Designing a minibinder against an XRE family transcriptional regulator

The target was an XRE family transcriptional regulator, with the sequence: MNSKKLTAEELTEKQEKVKAWLHILDKIYGVKMNVFSKAIGIHNQNLHNFRKGKRGLTEEKTILLEKVIVLKYGRLLMLEDREYESISK

The starting binder was: MSEREEKIEELKTIMLGILSILLNTVKDPEIRERIKEMRKEVRKAPPEEIEDLVKALLKLMERISEVPKGIISQLIKALEADLKEYKKKIEKQ

This is the structural model for those sequences.
């Protein structure tokens, strides 16, 4: 609930994790990235640039993106087996 | 940016992401320190060191018992795929 209080380092680490999960969903599972841009309310190009390291995302959008990944694809990624605290924190 | 440089940045991106996933789950202090060290190495790596770092990360992931095997397997598969693509790019120079 209070996921908005991340240090800069924690935010960076979360963004790195999210990029890796998106990469896996894209490259391994063929999931279209526009699913995520639509879900978090950003343009496709902004998500593309985030994935390429050309721009950041706000803490709020980063947290929402992680939540969407878990909700839609957590079982595919085997994240839902144990309710991993890394996703909720 | 050249295609080679772009592929190197893609490898660094996936490696940093994997390391952050592992750092969020691994509790063993010695392994955590190695993960932190490797994150710094990846950020600073010149192109000629990137393949060795990928191999080091693959080897590290094989030893981590604190992370579910299904998750580790996905991380390894993604990193190996990117390494294979990178090596094909270099061979076609």
């Amino acid at each position: 609930m209070n996921s908005k209080k991340l240090t800069a380092e924690e935010l960076t680490e979360k963004q790195e994790k999210v990029k890796a999960w998106l990469h896996i969903l894209d490259k391994i599972y063929g999931v279209k990235m526009n699913v995520f841009s639509k879900a978090i309310g950003i343009h496709n190009q902004n998500l593309h640039n985030f994935r390429k390291g050309k721009r950041g995302l706000t803490e709020e959008k980063t947290i929402l993106l992680e939540k969407v990944i878990v909700l839609k694809y957590g079982r595919l990624l085997m994240l839902e087996d144990r309710e991993y605290e890394s996703i909720s924190k | 940016m050249s295609e080679r440089e772009e592929k190197i940045e893609e490898l660094k991106t996936i490696m940093l992401g994997i390391l952050s996933i592992l750092l969020n789950t691994v509790k063993d202090p010695e392994i955590r320190e190695r993960i932190k060290e490797m994150r710094k190495e990846v950020r600073k790596a010149p192109p000629e060191e990137i393949e060795d770092l990928v191999k080091a990360l693959l080897k590290l992931m094989e030893r981590i018992s604190e992370v579910p095997k299904g998750i580790i397997s996905q991380l390894i598969k993604a990193l190996e795929a990117d390494l294979k693509e990178y090596k094909k790019k270099i061979e076609k120079q």

Every structure and every effect on binding described here was computed, and none was measured.

The first mutation was T25R, in the binder's helix 1, where threonine made no steady contact with the target. The variant was predicted to bind far better and became the parent. The arginine only grazed target L79 and E83, too little to explain so large a gain, though its positive charge may have suited the nearby glutamate.

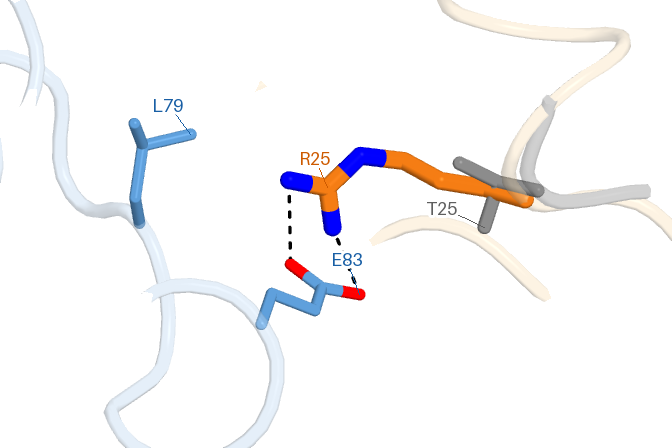
T25R beside target L79 and E83, with the old side chain gray, the new one orange and target residues blue. In every panel, a dashed line is a polar contact in that particular model; only those that persist from model to model count as bonds in the text.

Next came L23I/Q74I/A78I/E85Q. Binder L23 brushed target E13. In helix 4, Q74 hydrogen-bonded to target Y29 and the backbone of target L77, A78 rested on target I24, and E85 formed a salt bridge with target K27. Predicted affinity fell sharply, and the model could not place the binder reliably. Removing both the hydrogen-bonding amide and the charge may have contributed.

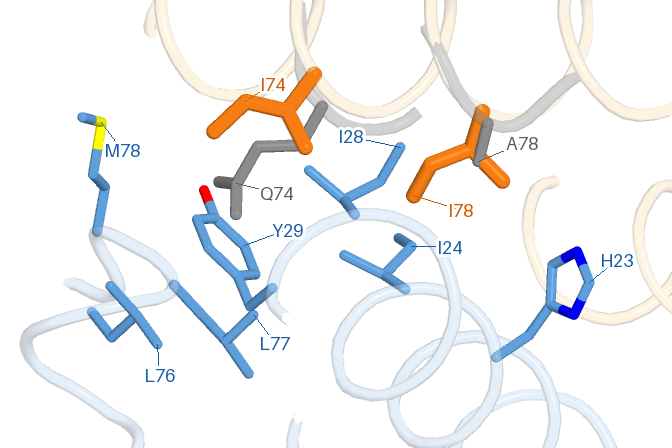
Q74I and A78I overlaid on the parent's pose, near target I24, I28, Y29 and L77.

In I14Q/G17K/Q74M/K77M, the binder's Q74 changed again, along with I14, which lay against target A20 and H23, G17, which skimmed target E16, K17 and A20, and K77, which leaned on target I28. The variant showed much poorer predicted binding, with no dependable pose. A lysine may not fit where glycine sat so close to the target, but the mutations could not be separated.

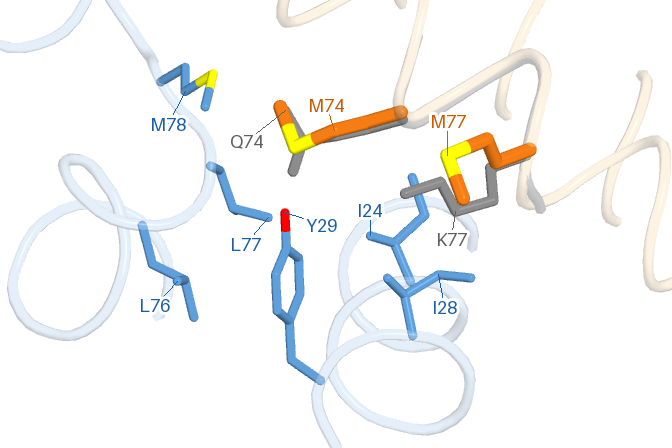
Q74M and K77M overlaid on the parent's pose, near target I28, Y29 and L77.

E6Y/I21M/L75I altered binder E6, which had no stable partner, I21, which packed against target K17 and W21, and L75, which also met W21. With these mutations the modelled interaction was badly undermined, and the binding mode became uncertain. Reshaping both hydrophobic side chains around the tryptophan may have spoiled their fit.

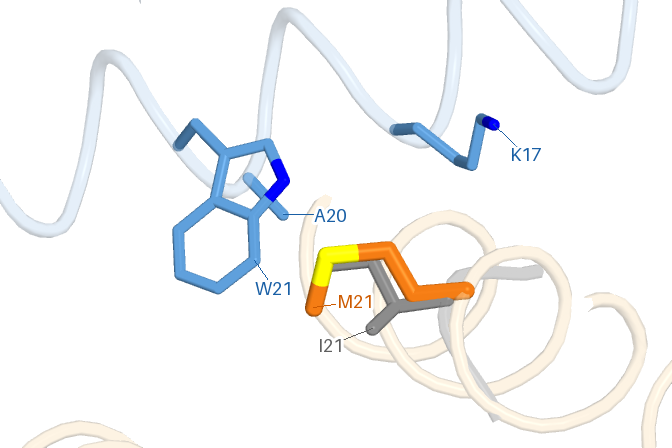
I21M overlaid on the parent's pose, with target K17, A20 and W21.

L16V shortened a helix 1 leucine that lay against target E16. In this variant the predicted interaction was greatly weakened. Valine still touched E16, while binder S20 lost its packing on target E13 and binder K7 came near the like-charged target K27. These shifts hardly account for the size of the loss, although valine's shorter reach and lower helix propensity could matter.

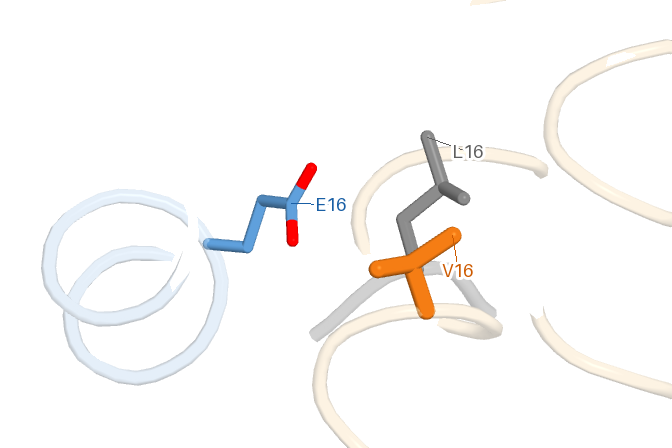
L16V next to target E16.

T13W/I21V/A81E changed binder T13, which rested on target K19, I21, on target K17 and W21, and A81, on target K27. Compared with the parent, it was predicted to bind far worse, and it adopted a different pose. W13 spread over target E16, K19, A20 and H23, V21 moved to target I24, L77 and M78, and E81 found no steady partner. The bulky tryptophan may have gained its contacts by displacing the rest of the binder.

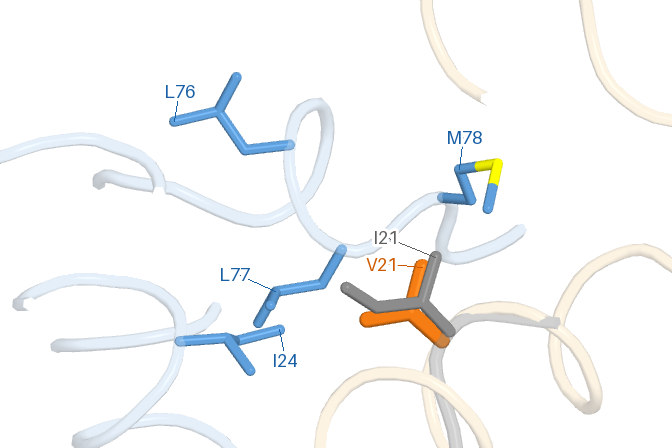
I21V with the parent overlaid on the variant's pose, near target I24, L77 and M78.

I71L exchanged a helix 4 isoleucine, packed against target L79, for its isomer. The variant was expected to bind far worse. The leucine turned to target W21, binder L75 lost that tryptophan, and binder Q74 and S20 lost their packing on target L77 and E13, respectively. A new salt bridge from binder E6 to target K54 did not compensate. Moving the side chain's branch point apparently disturbed its neighbors.

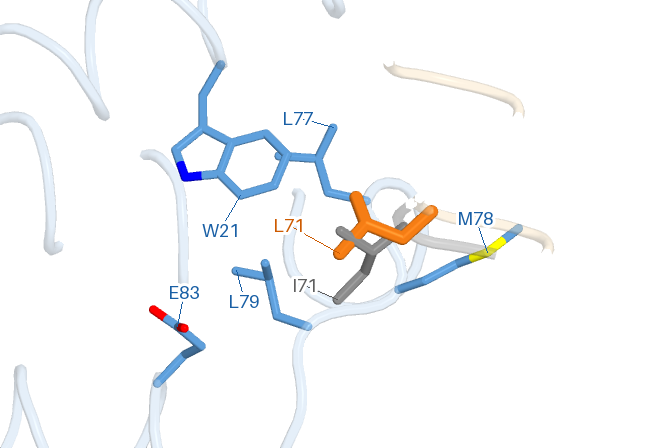
I71L among target W21, L77, M78 and L79.

E10T/I21V/R25N lay entirely in helix 1, where E10 formed a salt bridge with target K52, I21 met target K17 and W21, and R25 grazed target L79 and E83. Computed affinity dropped steeply, and no convincing pose emerged. The variant gave up the earlier arginine, an ion pair and some hydrophobic bulk, any of which could have been responsible.

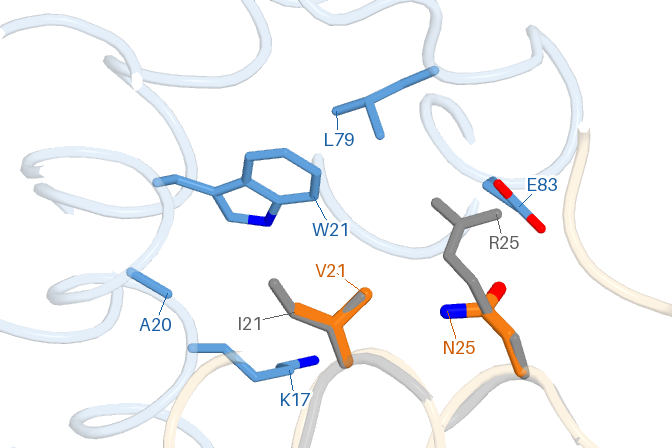
R25N and I21V overlaid on the parent's pose, with target K17, W21, L79 and E83.

G17P/K77P/A81V/D82E replaced binder G17, close to target E16, K17 and A20, K77, on target I28, and A81, on target K27. It also lengthened D82, which hydrogen-bonded to target H23 and paired with target K27. The variant showed far poorer predicted binding and could not be docked with confidence. Proline lacks the backbone NH that a helix needs, so placing it in both helices 1 and 4 probably distorted the binding face.

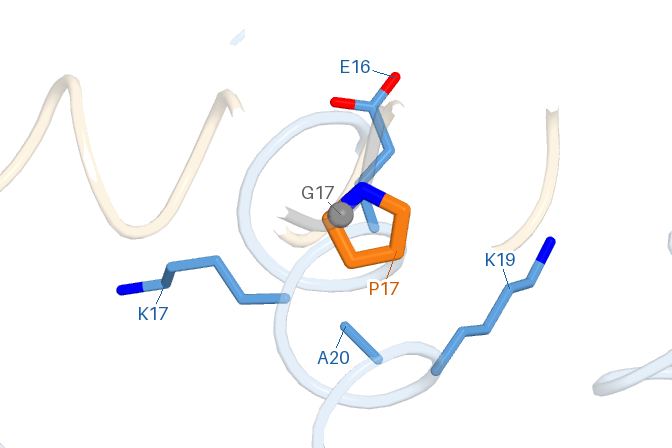
G17P overlaid on the parent's pose, facing target E16, K17, K19 and A20.

P68H changed a binder loop residue that had no steady target contact. The mutation severely undermined the modelled interaction and left the pose uncertain. Lost contacts could not explain this, but the rigid proline may have shaped the loop leading into helix 4.

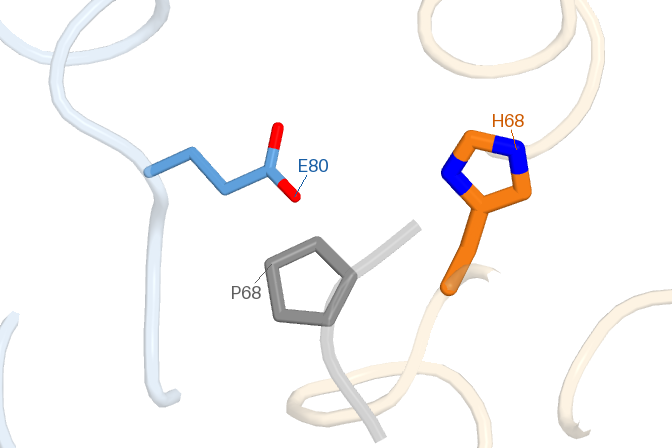
P68H near target E80.

E10D/L16R/N24E returned to helix 1, where E10 paired with target K52, L16 lay on target E16, and N24 only brushed target K17. The predicted interaction was strengthened, and this variant became the parent. D10 kept the bridge to K52, and R16 added a salt bridge to its packing on E16, while binder R43 lost its own bridge to that glutamate. E24 packed and paired with K17 and made a backbone hydrogen bond with target R82, despite sitting near the like-charged target E83. Better charge matching probably outweighed the packing lost by binder S20 and I71, though no mutation was tested alone.

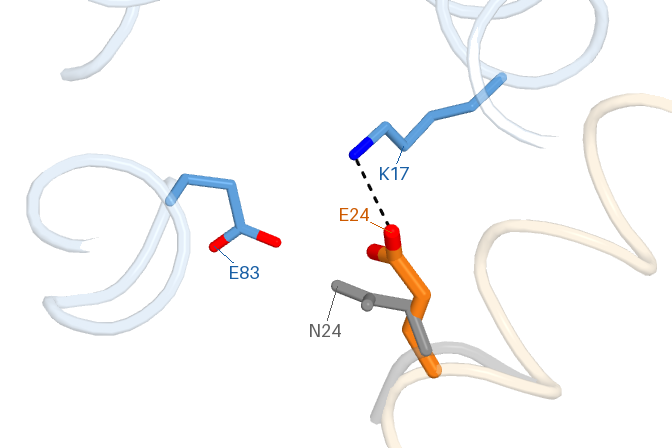
N24E with target K17 and E83.

Q74A/L75Y/K77R/A78K rebuilt part of helix 4. Here Q74 made its hydrogen bonds to target Y29 and L77, L75 lightly touched target W21 and I24, and K77 and A78 lay on target I28. Relative to the parent, it was predicted to bind far worse, with no reliable placement. Alanine could not supply the glutamine's hydrogen bonds, and tyrosine and lysine may have crowded this largely hydrophobic patch.

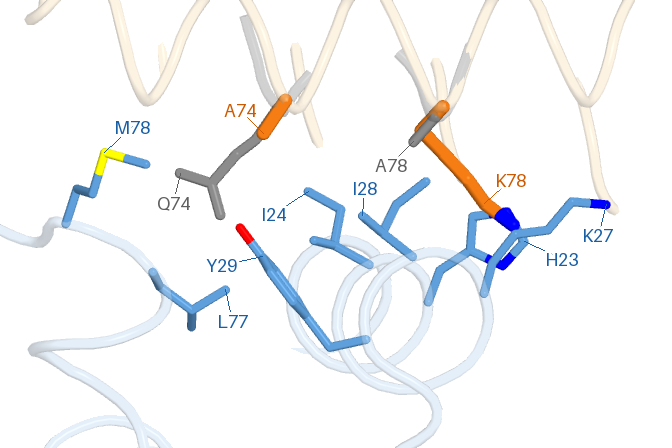
Q74A and A78K overlaid on the parent's pose, near target I24, I28, Y29 and L77.

Q74I was then made alone, replacing the glutamine that packed against target I24, Y29 and L77 and hydrogen-bonded to Y29 and the L77 backbone. The variant was predicted to bind worse. Isoleucine still covered I24 and L77 but made no hydrogen bonds and lost Y29. Elsewhere, binder I71 and L75 gained packing, while binder P68 left target E80 and binder E85 lost target K27. Hydrophobic contact evidently could not replace the amide's polar bonds.

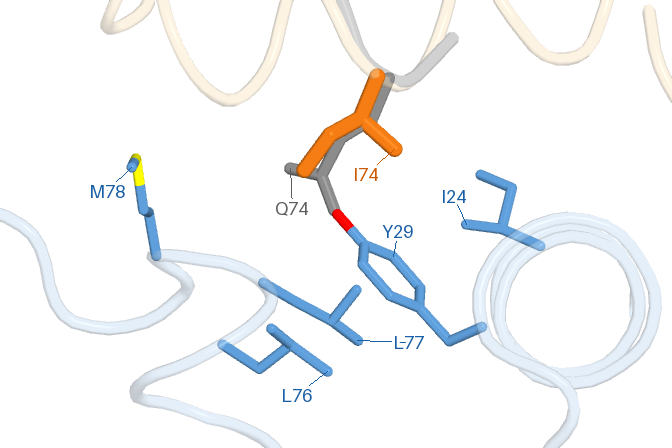
Q74I among target I24, Y29, L77 and M78.

In I14L/S20V/E24D/A81Q, the outgoing binder residues were I14, on target A20 and H23, S20, hydrogen-bonded to target E13, E24, engaged with target K17 and R82, and A81, barely reaching target K27. Predicted affinity improved, and the variant became the parent. L14 kept the same partners, V20 packed against target E13 and K17, and Q81 grazed target K27 and I28. The shorter D24 retained the salt bridge and backbone hydrogen bond without sitting close to target E83. Binder L75 settled back on target W21, although binder D82 lost its bridge to K27. Added packing and reduced repulsion plausibly shared the credit.

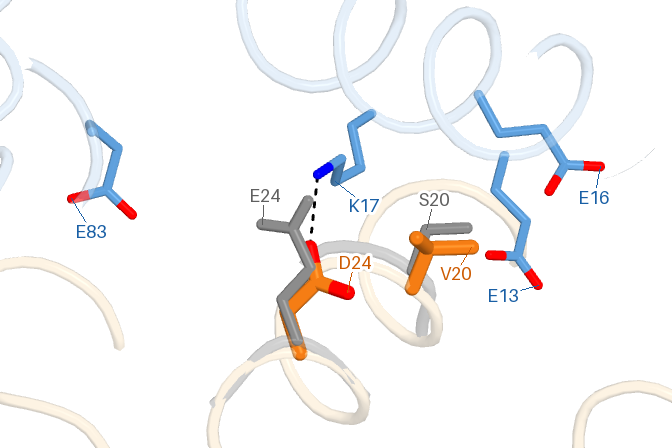
S20V and E24D with target E13, E16, K17 and E83.

D10N/V20L/Q74R altered the binder's salt bridge to target K52, its valine against target E13 and K17, and its glutamine at target Y29 and L77. The variant showed much poorer computed binding, and its pose was unresolved. Asparagine cannot form the ion pair, and leucine and arginine may have been too large for their sites.

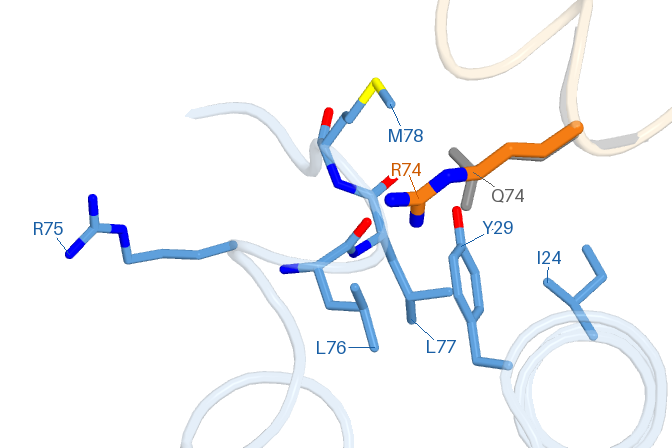
Q74R overlaid on the parent's pose, near target Y29, R75 and L77.

L14I/Q74R/D82H changed the same glutamine together with binder L14, on target A20 and H23, and D82, which packed on and hydrogen-bonded to H23. These mutations greatly undermined the predicted interaction, again leaving no trustworthy pose. Isoleucine had served at position 14 in earlier parents, so suspicion fell on the other changes, both at hydrogen-bonding sites.

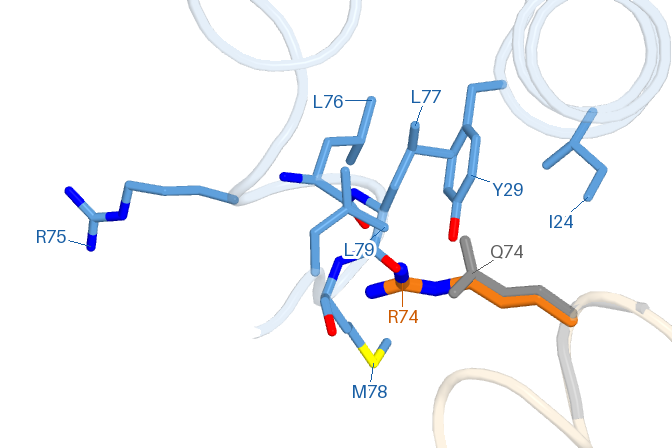
Q74R overlaid on the parent's pose, with target I24, Y29, R75, L77 and L79.

I21Q put a polar side chain in place of the binder isoleucine lying against target K17 and W21. The modelled interaction was much weakened. Glutamine scarcely touched either residue, binder V20 lost K17, binder L75 lost W21, and binder Q74 lost its hydrogen bond to the target L77 backbone. The isoleucine probably anchored a hydrophobic cluster that held both helices in position.

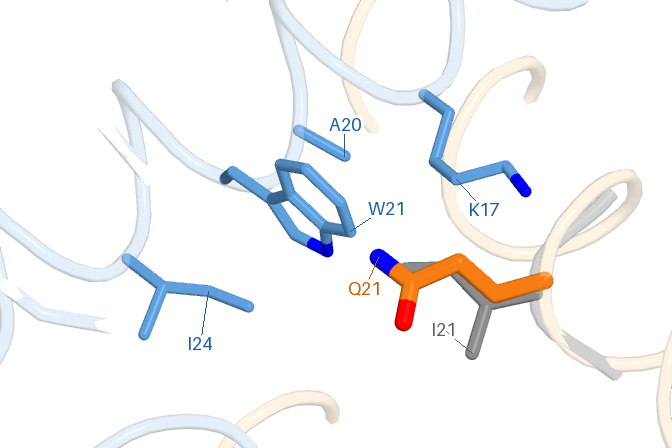
I21Q with target K17, A20, W21 and I24.

E33R reversed a charge in the binder's helix 2, at a position with no steady target contact. It was predicted to bind about as well as the parent, which was retained. The arginine found no partner either, as would be expected away from the interface.

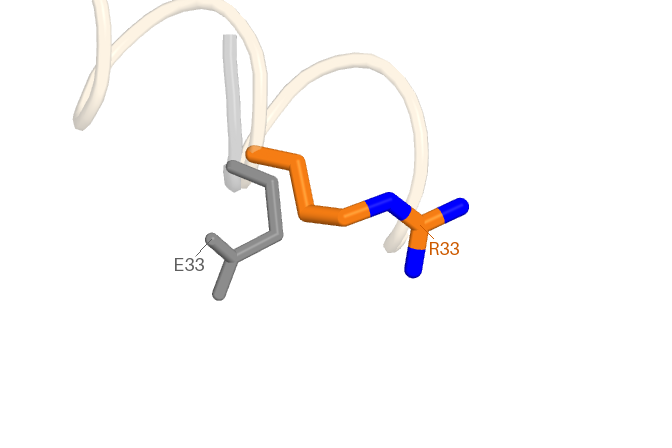
E33R, with no target residue close enough to be drawn.

The best design was therefore the parent formed by I14L/S20V/E24D/A81Q. It carried E10D/I14L/L16R/S20V/N24D/T25R/A81Q relative to the start and was predicted to bind far better, with a confidently modelled interface. Its sequence was: MSEREEKIEDLKTLMRGILVILLDRVKDPEIRERIKEMRKEVRKAPPEEIEDLVKALLKLMERISEVPKGIISQLIKALEQDLKEYKKKIEKQ

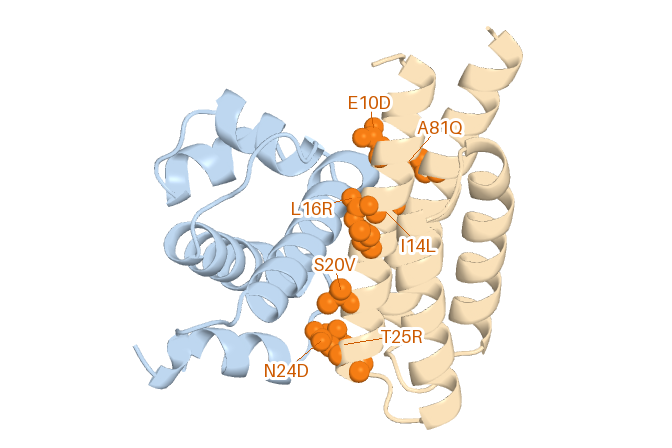
The final complex, with the target pale blue, the binder pale orange and side chains that differ from the start as orange spheres.

For this target, the predictions favored a hydrophobic center shared by helices 1 and 4. Binder I21 and L75 covered target W21, L14 met target A20 and H23, V20 lay along target E13 and K17, and K77 and A78 rested on target I28. Glutamine was preferred at binder position 74, where it bonded to target Y29 and the L77 backbone, and every parent kept the hydrogen bond from D82 to target H23.

Around that center, the predictions favored complementary charges. Binder D10 and D24 paired with target K52 and K17, R16 with target E16, and R39 with target E13 and E16. R25, the only substitution that brought a predicted gain on its own, bridged to target E80 and E83 in the final model.

The predictions argued against a polar residue at binder position 21, loss of the amide at 74, replacement of P68, and even the conservative-looking L16V and I71L. Prolines within the binding helices and bulky residues at 13, 17 or 78 also looked risky, though these were only tried alongside other mutations.